A phenylalanine on a helix, flanked by a lysine and an asparagine, lies at the heart of this site on the bifunctional adenosylcobalamin biosynthesis protein of a Gammaproteobacteria bacterium. The binder is a 115-residue nanobody, numbered sequentially rather than by an antibody scheme. All complexes and binding outcomes described here are computed, not measured.

Target sequence: MIELIVGGARSGKSRYAEECALKFNDYPLYIATAEAGDREMARRIDQHQRRRGEQWRLIEEPLYLSQVLVKLKNSESAVVDCLTLWLSNWLCREDRQGWVDERERFLAVLKHIQGSLWLVSNETGMGVIPAGSLAREFVDESGKLHQDIAQQADTVTQMLCGIPNRIKTRNAG

Starting binder: EVQLVESGGGLVQAGESLRLSCAASGSIDSNAVMGWYRQPPGKQREGVAAIFPQGRLHYAESVKGRFAISKANAKNTVYLQMNSLRPEDTAVYYCKVHDDEDAYWGQGTQVTVSS

Predicted structure:
Amino acid sequence: MIELIVGGARSGKSRYAEECALKFNDYPLYIATAEAGDREMARRIDQHQRRRGEQWRLIEEPLYLSQVLVKLKNSESAVVDCLTLWLSNWLCREDRQGWVDERERFLAVLKHIQGSLWLVSNETGMGVIPAGSLAREFVDESGKLHQDIAQQADTVTQMLCGIPNRIKTRNAG
Amino acid sequence: EVQLVESGGGLVQAGESLRLSCAASGSIDSNAVMGWYRQPPGKQREGVAAIFPQGRLHYAESVKGRFAISKANAKNTVYLQMNSLRPEDTAVYYCKVHDDEDAYWGQGTQVTVSS
Repeated sequence: MIELIVGGARSGKSRYAEECALKFNDYPLYIATAEAGDREMARRIDQHQRRRGEQWRLIEEPLYLSQVLVKLKNSESAVVDCLTLWLSNWLCREDRQGWVDERERFLAVLKHIQGSLWLVSNETGMGVIPAGSLAREFVDESGKLHQDIAQQADTVTQMLCGIPNRIKTRNAG
Repeated sequence: EVQLVESGGGLVQAGESLRLSCAASGSIDSNAVMGWYRQPPGKQREGVAAIFPQGRLHYAESVKGRFAISKANAKNTVYLQMNSLRPEDTAVYYCKVHDDEDAYWGQGTQVTVSS
């Protein structure tokens, strides 16, 4: 099952996703999209372990989320933190065909996702991004991506001031 | 402290249904996640279905569309309706309540599905 979690800076979206993943499965994957060296990766592992103990497995994947997620097993949970930085990583590479190809692979993997997945992303178009052609492209691509993911997700949750507001829920009827 | 008592397990044939019940005692936090876990023979325990705060339902992909989790708030009871059972659903099924501080487990109930 897939939950998309969107919110502004310091909205509690990452903590909410982490708590959900830990409450459903033991030893969830934390998939970081920030580019980091070995020291930064070690620092991220330490921060997660201090929050919830040694219950997390850290994966750094700044570009090819589809390749990581296709390997997610039915008994596993993962948090992707975050889609906004993932998109930024691609747009800064100046490889638009690579982004289009990866986005399509990612959306295809979501259709057949084996495990439980929490996707964290920033709300965009709230006026926090500077003007310019790249900034406008980022807002446009982020909006398209969120809509495509939300259509496949079982749940979409907006985080406001640390409070989850569900704007899409799928219940078995 | 929360105590959990499961019931409803047993031996059934493939394609049949079972309903598991979990009665919870004590005060359960409104932020608690209530759910079902299973441990297949020789495998690690895995999440099956959970009710998150505000009634959001989450299912493992292997049971989605076949299993339904629900709760009766007045009885502090969580149910798992298991339909179209398969031999691979054979496991000890555990009830779990997980709040922000602790996880509480039942003792488990055996479900065996014969071909």

That phenylalanine, target F24, initially meets binder Y37, A50 and H58. The neighbouring target K23 faces CDR1 and CDR3, while CDR2 extends over the target's strands. Each mutant is made from the incumbent, the best design so far, and compared with it.

## V33I/A50Q

Binder V33 in CDR1 rests against target K23, and A50 in CDR2 against target F24. With V33I/A50Q, predicted affinity falls sharply. The mutant has no reliable modelled placement. Both side chains grow and may crowd the helix, but neither can be singled out.

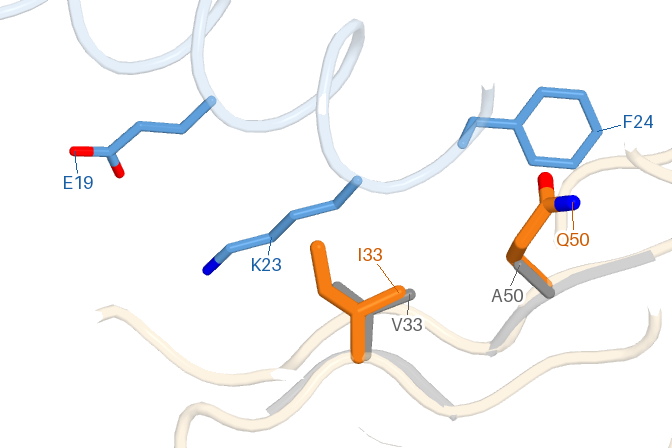
V33I/A50Q overlaid on the earlier pose, with old side chains gray, new ones orange, and target E19, K23 and F24 blue. The close-ups each come from a single predicted structure, whose polar contacts are dashed; the description keeps to bonds found in a majority of the models.

## R56H

Binder R56 in CDR2 forms a salt bridge with target E3 and lies against T155 and the like-charged R166. For R56H, the model expects binding to fall steeply. No dependable complex emerges. In this background, losing the salt bridge may cost more than relieving the repulsion gains.

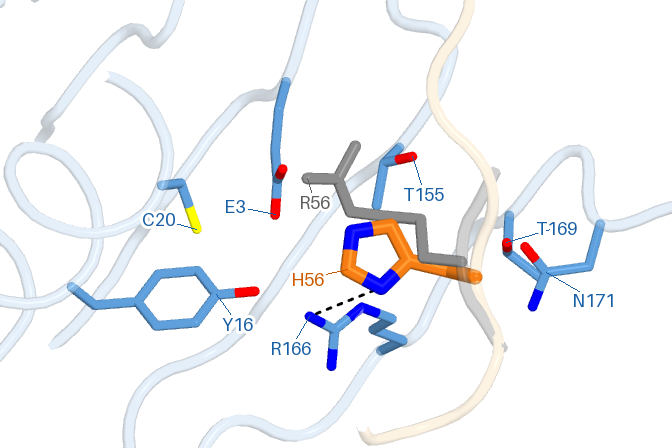
R56H with target E3, Y16, T155 and R166.

## D100M

Binder D100 in CDR3 pairs with target K23 but also sits near the acidic E19. The predicted effect of D100M is a much weaker interaction. The binding geometry becomes uncertain. Methionine cannot keep the salt bridge, although an effect on the loop's conformation is also plausible.

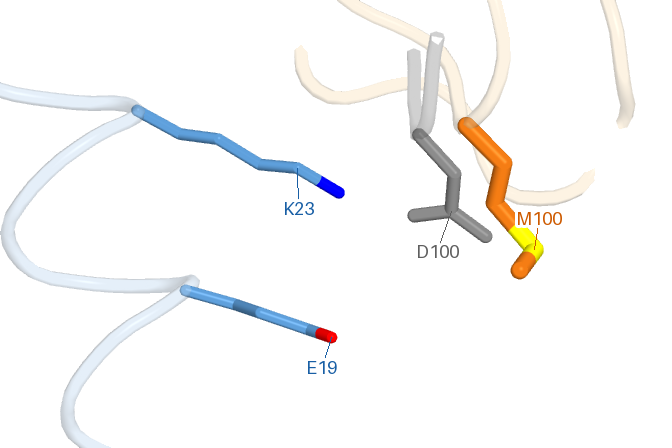
D100M on the earlier pose, beside target E19 and K23.

## F52Y/L57F

Within CDR2, F52 contacts target C20, while L57 only grazes target M1, N171 and A172. Per the model, F52Y/L57F probably impairs recognition severely. Without a trustworthy complex, the added hydroxyl cannot be separated from the added ring as a cause. The starting design remains the incumbent.

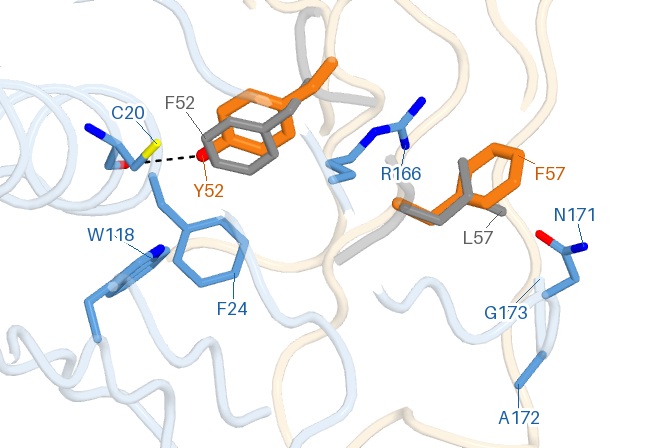
F52Y/L57F with target C20, F24, W118, N171 and A172.

## V33T

This mutation replaces a methyl of binder V33, which touches target K23, with a hydroxyl. Set against the incumbent, V33T is predicted to be a far stronger binder, and it is carried forward. T33 still touches K23. Elsewhere, binder A60 gains contact with target F24, and binder D100 loses its salt bridge. A small polar group may suit the lysine's surroundings, though the contacts do not explain so large a gain.

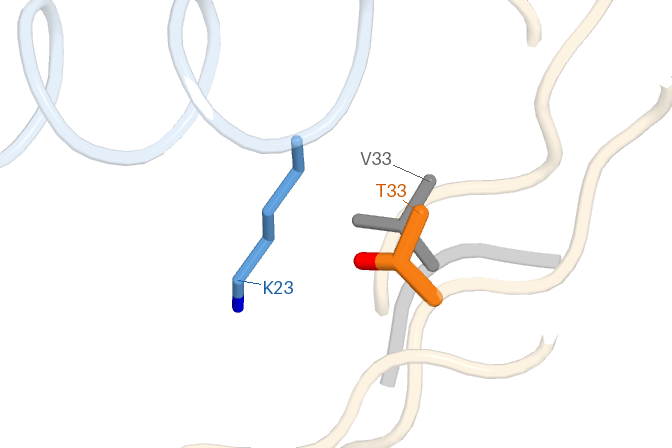
V33T beside target K23.

## F52Y/H98Y/D102K

Binder F52 now lies against target C20 and K23. In CDR3, H98 also touches K23, whereas D102 has no lasting target contact. With F52Y/H98Y/D102K, computed affinity rises, and all three mutations are kept. Y52 retains its packing and adds a hydrogen bond to the backbone of C20, Y98 rests on K23, and K102 stays free of the target. The new bond is a plausible contributor, but this mutant cannot apportion the credit.

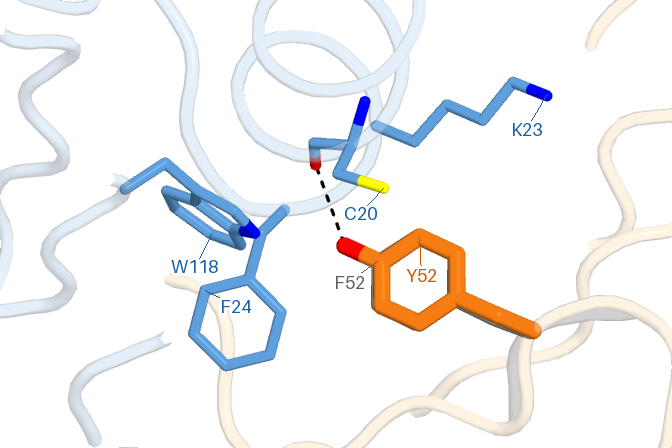
F52Y with target C20, K23, F24 and W118.

## R56I/H58V

Binder R56 pairs with target E3, hydrogen-bonds to Y16 and touches R166. Nearby in CDR2, H58 nestles among target M1, F24, S116 and W118, hydrogen-bonding to S116. For R56I/H58V, the model expects a large drop in binding. It finds no convincing arrangement. Neither aliphatic side chain can make those polar bonds, and valine probably underfills the histidine's pocket.

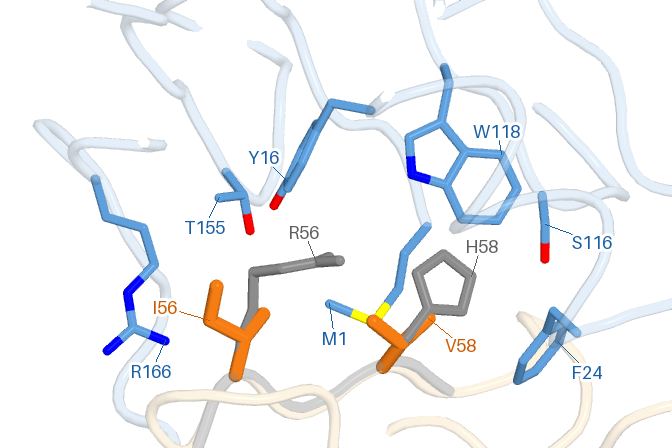
R56I/H58V on the earlier pose, with target M1, F24, S116, W118 and R166.

## T33E/Y52L/Y98D

Binder T33, Y52 and Y98 all touch target K23, and Y52 also engages C20. T33E/Y52L/Y98D is predicted to weaken the interaction greatly. No reliable complex is available to inspect. Acids around a lysine might seem attractive, but they may repel one another, and the mutant also gives up both aromatic rings and the hydroxyl that bonds to C20.

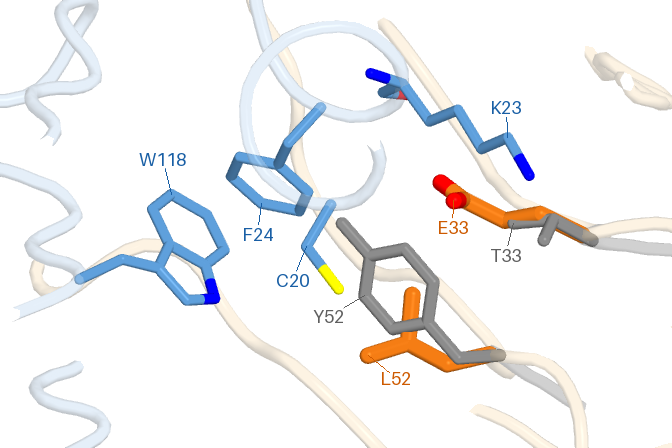
T33E and Y52L on the earlier pose, with target C20, K23, F24 and W118.

## R56H in a new background

Binder R56 still engages target E3, Y16 and R166, but the incumbent now carries V33T/F52Y/H98Y/D102K. Per the model, R56H here probably enhances recognition, and it joins the incumbent. H56 lies against R166 and hydrogen-bonds to it, plausibly replacing repulsion between arginines with a favourable contact. The same mutation fares very badly in the starting design, so the intervening changes may steady the interface enough to make the E3 salt bridge dispensable.

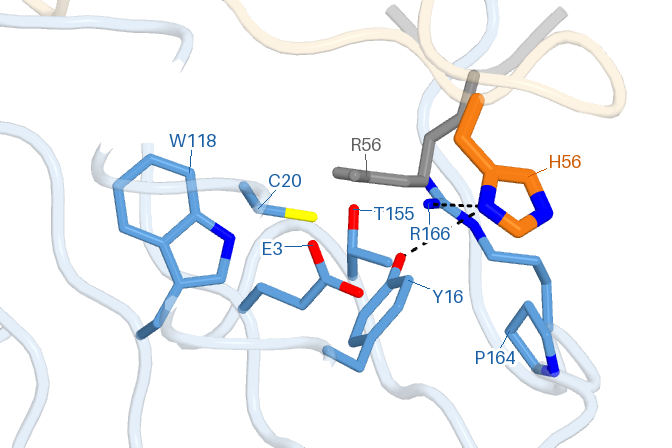
R56H with target E3, Y16, T155 and R166.

## L57K/H58Y/Y98F

Binder L57 brushes target M1, H58 occupies the pocket beside target S116 and W118, and Y98 rests on target K23. Compared with the incumbent, L57K/H58Y/Y98F is a much weaker binder in the model. Its placement is unresolved. Tyrosine may be too long for the pocket, although the other mutations could contribute.

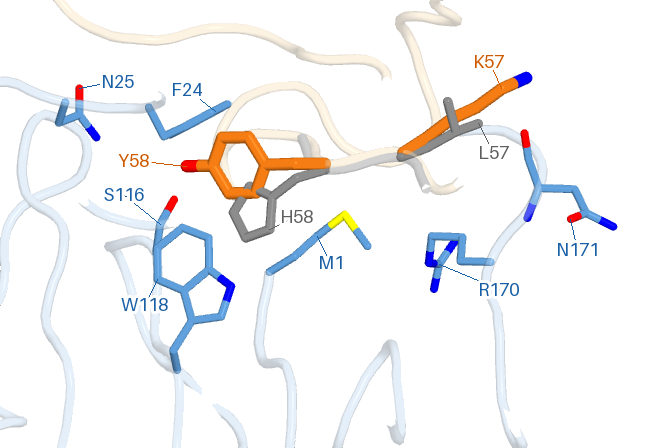
L57K and H58Y on the earlier pose, with target M1, F24, S116 and W118.

## Q54G

Binder Q54 in CDR2 makes only glancing contact with target I163 and P164. With Q54G, predicted affinity stays about where it was, and the incumbent keeps its glutamine. G54 has no persistent target contact, and the side chain appears to contribute little at this edge of the site.

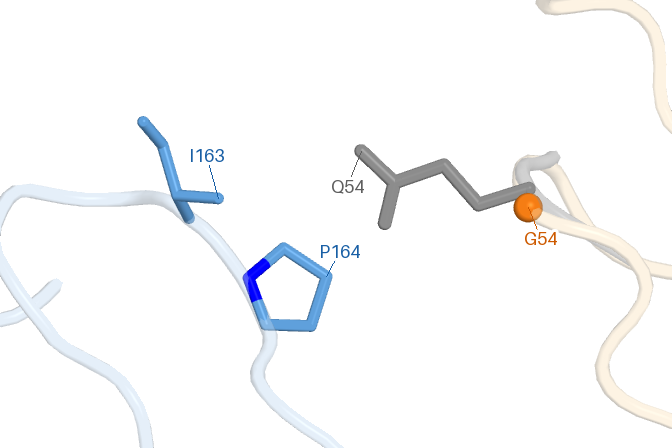
Q54G near target I163 and P164.

## D100G

Binder D100 no longer has a stable partner on the target. For D100G, the model expects binding to fall markedly. The complex is poorly defined, and direct contacts do not explain the loss. Since methionine also fares badly here, aspartate may help to organise CDR3.

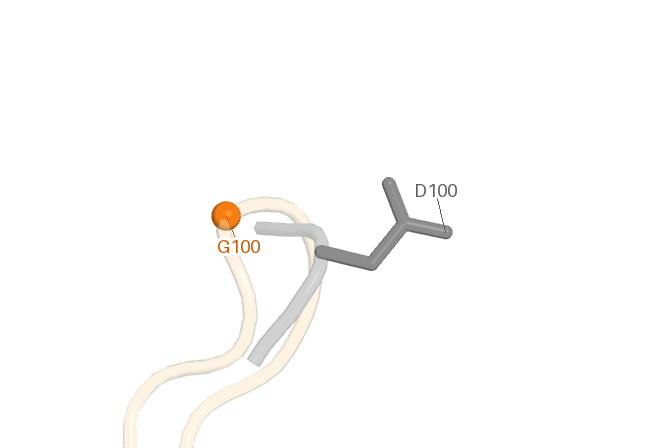
D100G on the earlier pose, with no target residue close enough to draw.

## Y52F

Y52F removes the hydroxyl that links binder Y52 to the backbone of target C20, leaving the ring that touches C20 and K23. Its predicted effect is to weaken the interaction. F52 keeps the packing but lacks the bond, and framework S62 loses its hydrogen bonding to target N74. This isolated reversal supports a role for the hydroxyl in the earlier gain from F52Y/H98Y/D102K.

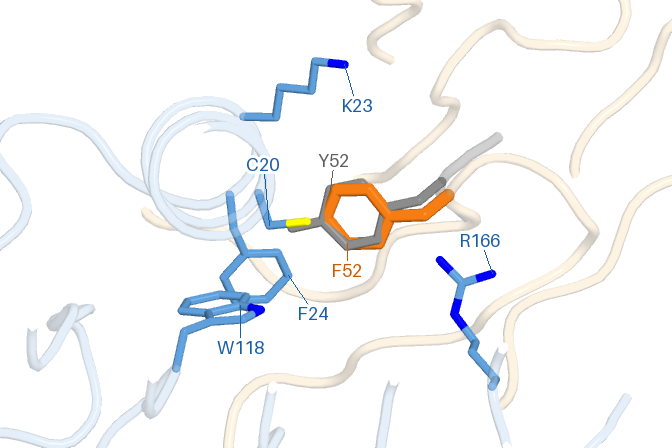
Y52F with target C20, K23, F24 and W118.

## H58W

Binder H58 fits among target M1, F24 and W118 while bonding to S116. Per the model, H58W probably impairs recognition profoundly. No credible bound arrangement results. The indole is likely too large for the pocket and unable to reproduce histidine's bonding geometry, consistent with the earlier mutant containing H58Y.

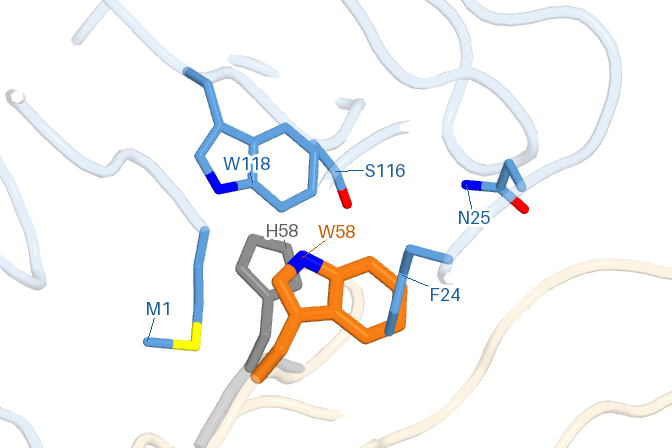
H58W on the earlier pose, among target M1, F24, S116 and W118.

## N31D/A50V

Binder N31 in CDR1 has no sustained target contact, while A50 touches target F24. Set against the incumbent, N31D/A50V is a stronger predicted binder, and both mutations are retained. D31 remains out of contact, V50 rests on F24, and binder Y52 loses its packing against target K23. Valine may cover the phenylalanine more fully, but a longer-range effect of the new charge cannot be excluded.

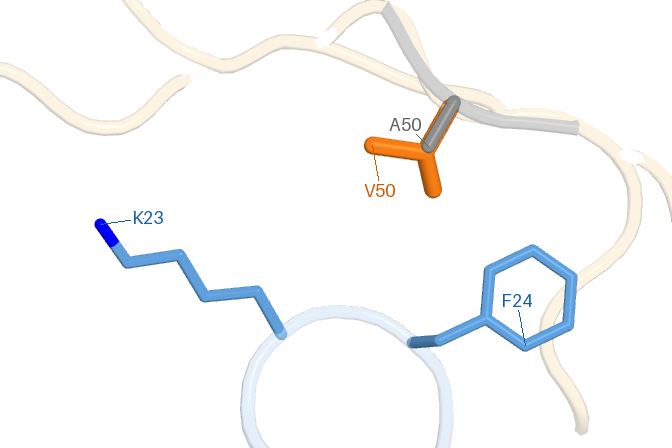
A50V beside target K23 and F24.

## V50M/Y52M/H58M

These CDR2 positions face the centre of the site: V50 touches target F24, Y52 bonds to target C20, and H58 fills its pocket by target S116. With V50M/Y52M/H58M, modelled affinity falls. M50 touches target K23 and F24, M52 meets C20 and K23, and M58 contacts M1, F24 and W118, but the hydrogen bonds to C20 and S116 vanish. Binder Y59 also loses its packing on target M1, and S62 its bonding to target N74. Flexible hydrophobic contact apparently cannot replace rings that both pack and bond.

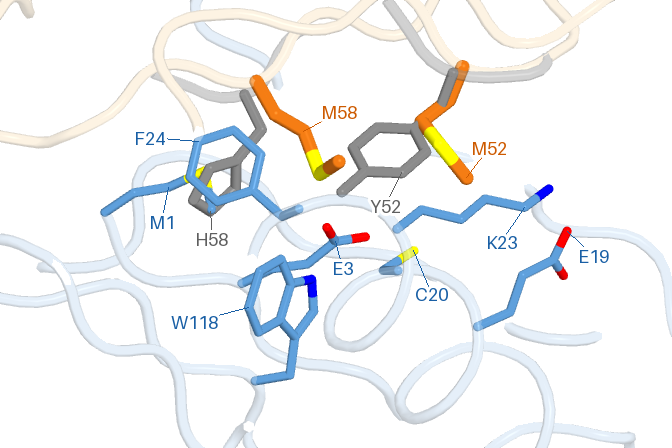
Y52M and H58M with target M1, C20, K23, F24 and W118.

## V50M

Here only binder V50, against target F24, is changed. For V50M, the model expects binding roughly to hold, so valine stays. M50 keeps the F24 contact. In the framework, E61 gains contact with target I113, while G47 loses its backbone hydrogen bond to F24. This tolerance suggests that the preceding loss arises mainly at positions 52 or 58, or both.

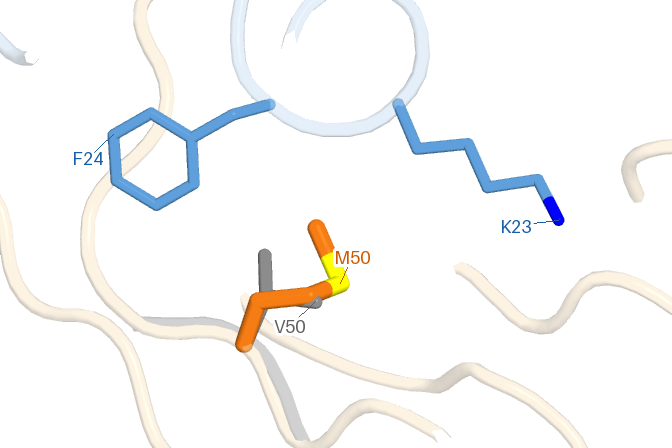
V50M beside target K23 and F24.

## Y98Q

Binder Y98 in CDR3 lies against target K23. Y98Q is predicted to weaken the interaction and is not retained. Q98 still touches the lysine, but binder Q54 loses a hydrogen bond that it makes to target R166 in the incumbent. An aromatic ring probably offers the lysine a broader surface than an amide does.

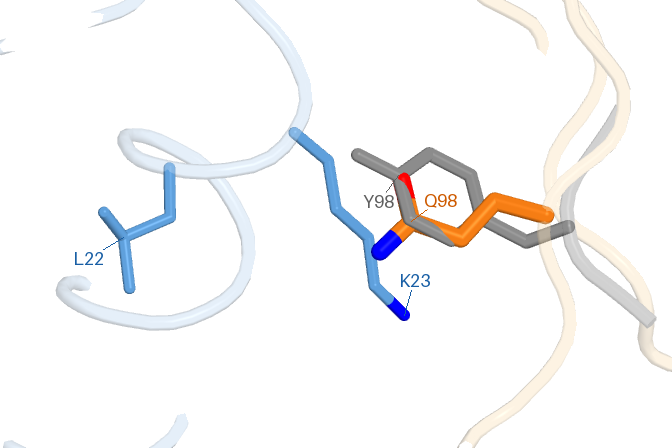
Y98Q beside target L22 and K23.

## The resulting design and the site's preferences

The best design carries N31D/V33T/A50V/F52Y/R56H/H98Y/D102K. It is predicted to bind far better than the starting nanobody, and its interface is modelled with confidence.

Final binder: EVQLVESGGGLVQAGESLRLSCAASGSIDSDATMGWYRQPPGKQREGVAVIYPQGHLHYAESVKGRFAISKANAKNTVYLQMNSLRPEDTAVYYCKVYDDEKAYWGQGTQVTVSS

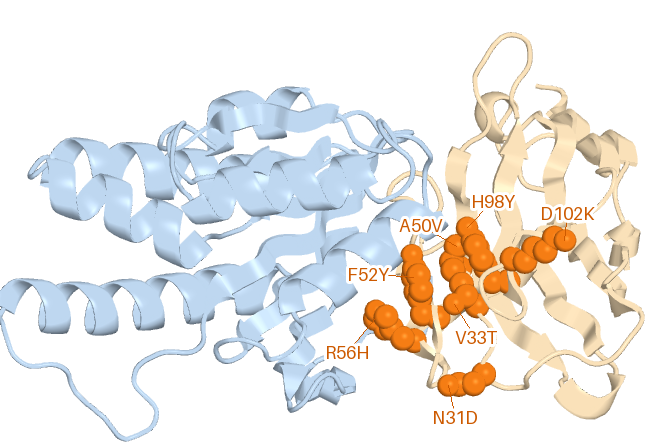
The whole final complex, with the target pale blue, the binder pale orange and the mutated side chains as orange spheres.

The predictions favor a binder that encloses target F24 with Y37, V50, H58 and A60. Position 58 prefers histidine, which fits against target M1 and W118 and bonds to S116; every mutant replacing it fares worse. Position 50 suits a nonpolar residue, with valine and methionine about equal. Position 52 prefers tyrosine, whose hydroxyl reaches the backbone of target C20.

Around target K23, the favored residues are a small polar threonine at 33 and an aromatic tyrosine at 98, with binder E101 supplying the final salt bridge. Histidine at 56 ultimately bonds to target E3 and R166, but is favored only in the later background. The framework also contributes through contacts left untested by mutation: G47 with target F24 and N25, E61 with M1, S62 with N74, and K64 with D154.

The predictions argue against extra bulk at 58, removing the hydroxyl at 52, and trading the rings around target K23 for a combination of acids and leucine. They also favor keeping binder D100, even though it has no steady contact with the target.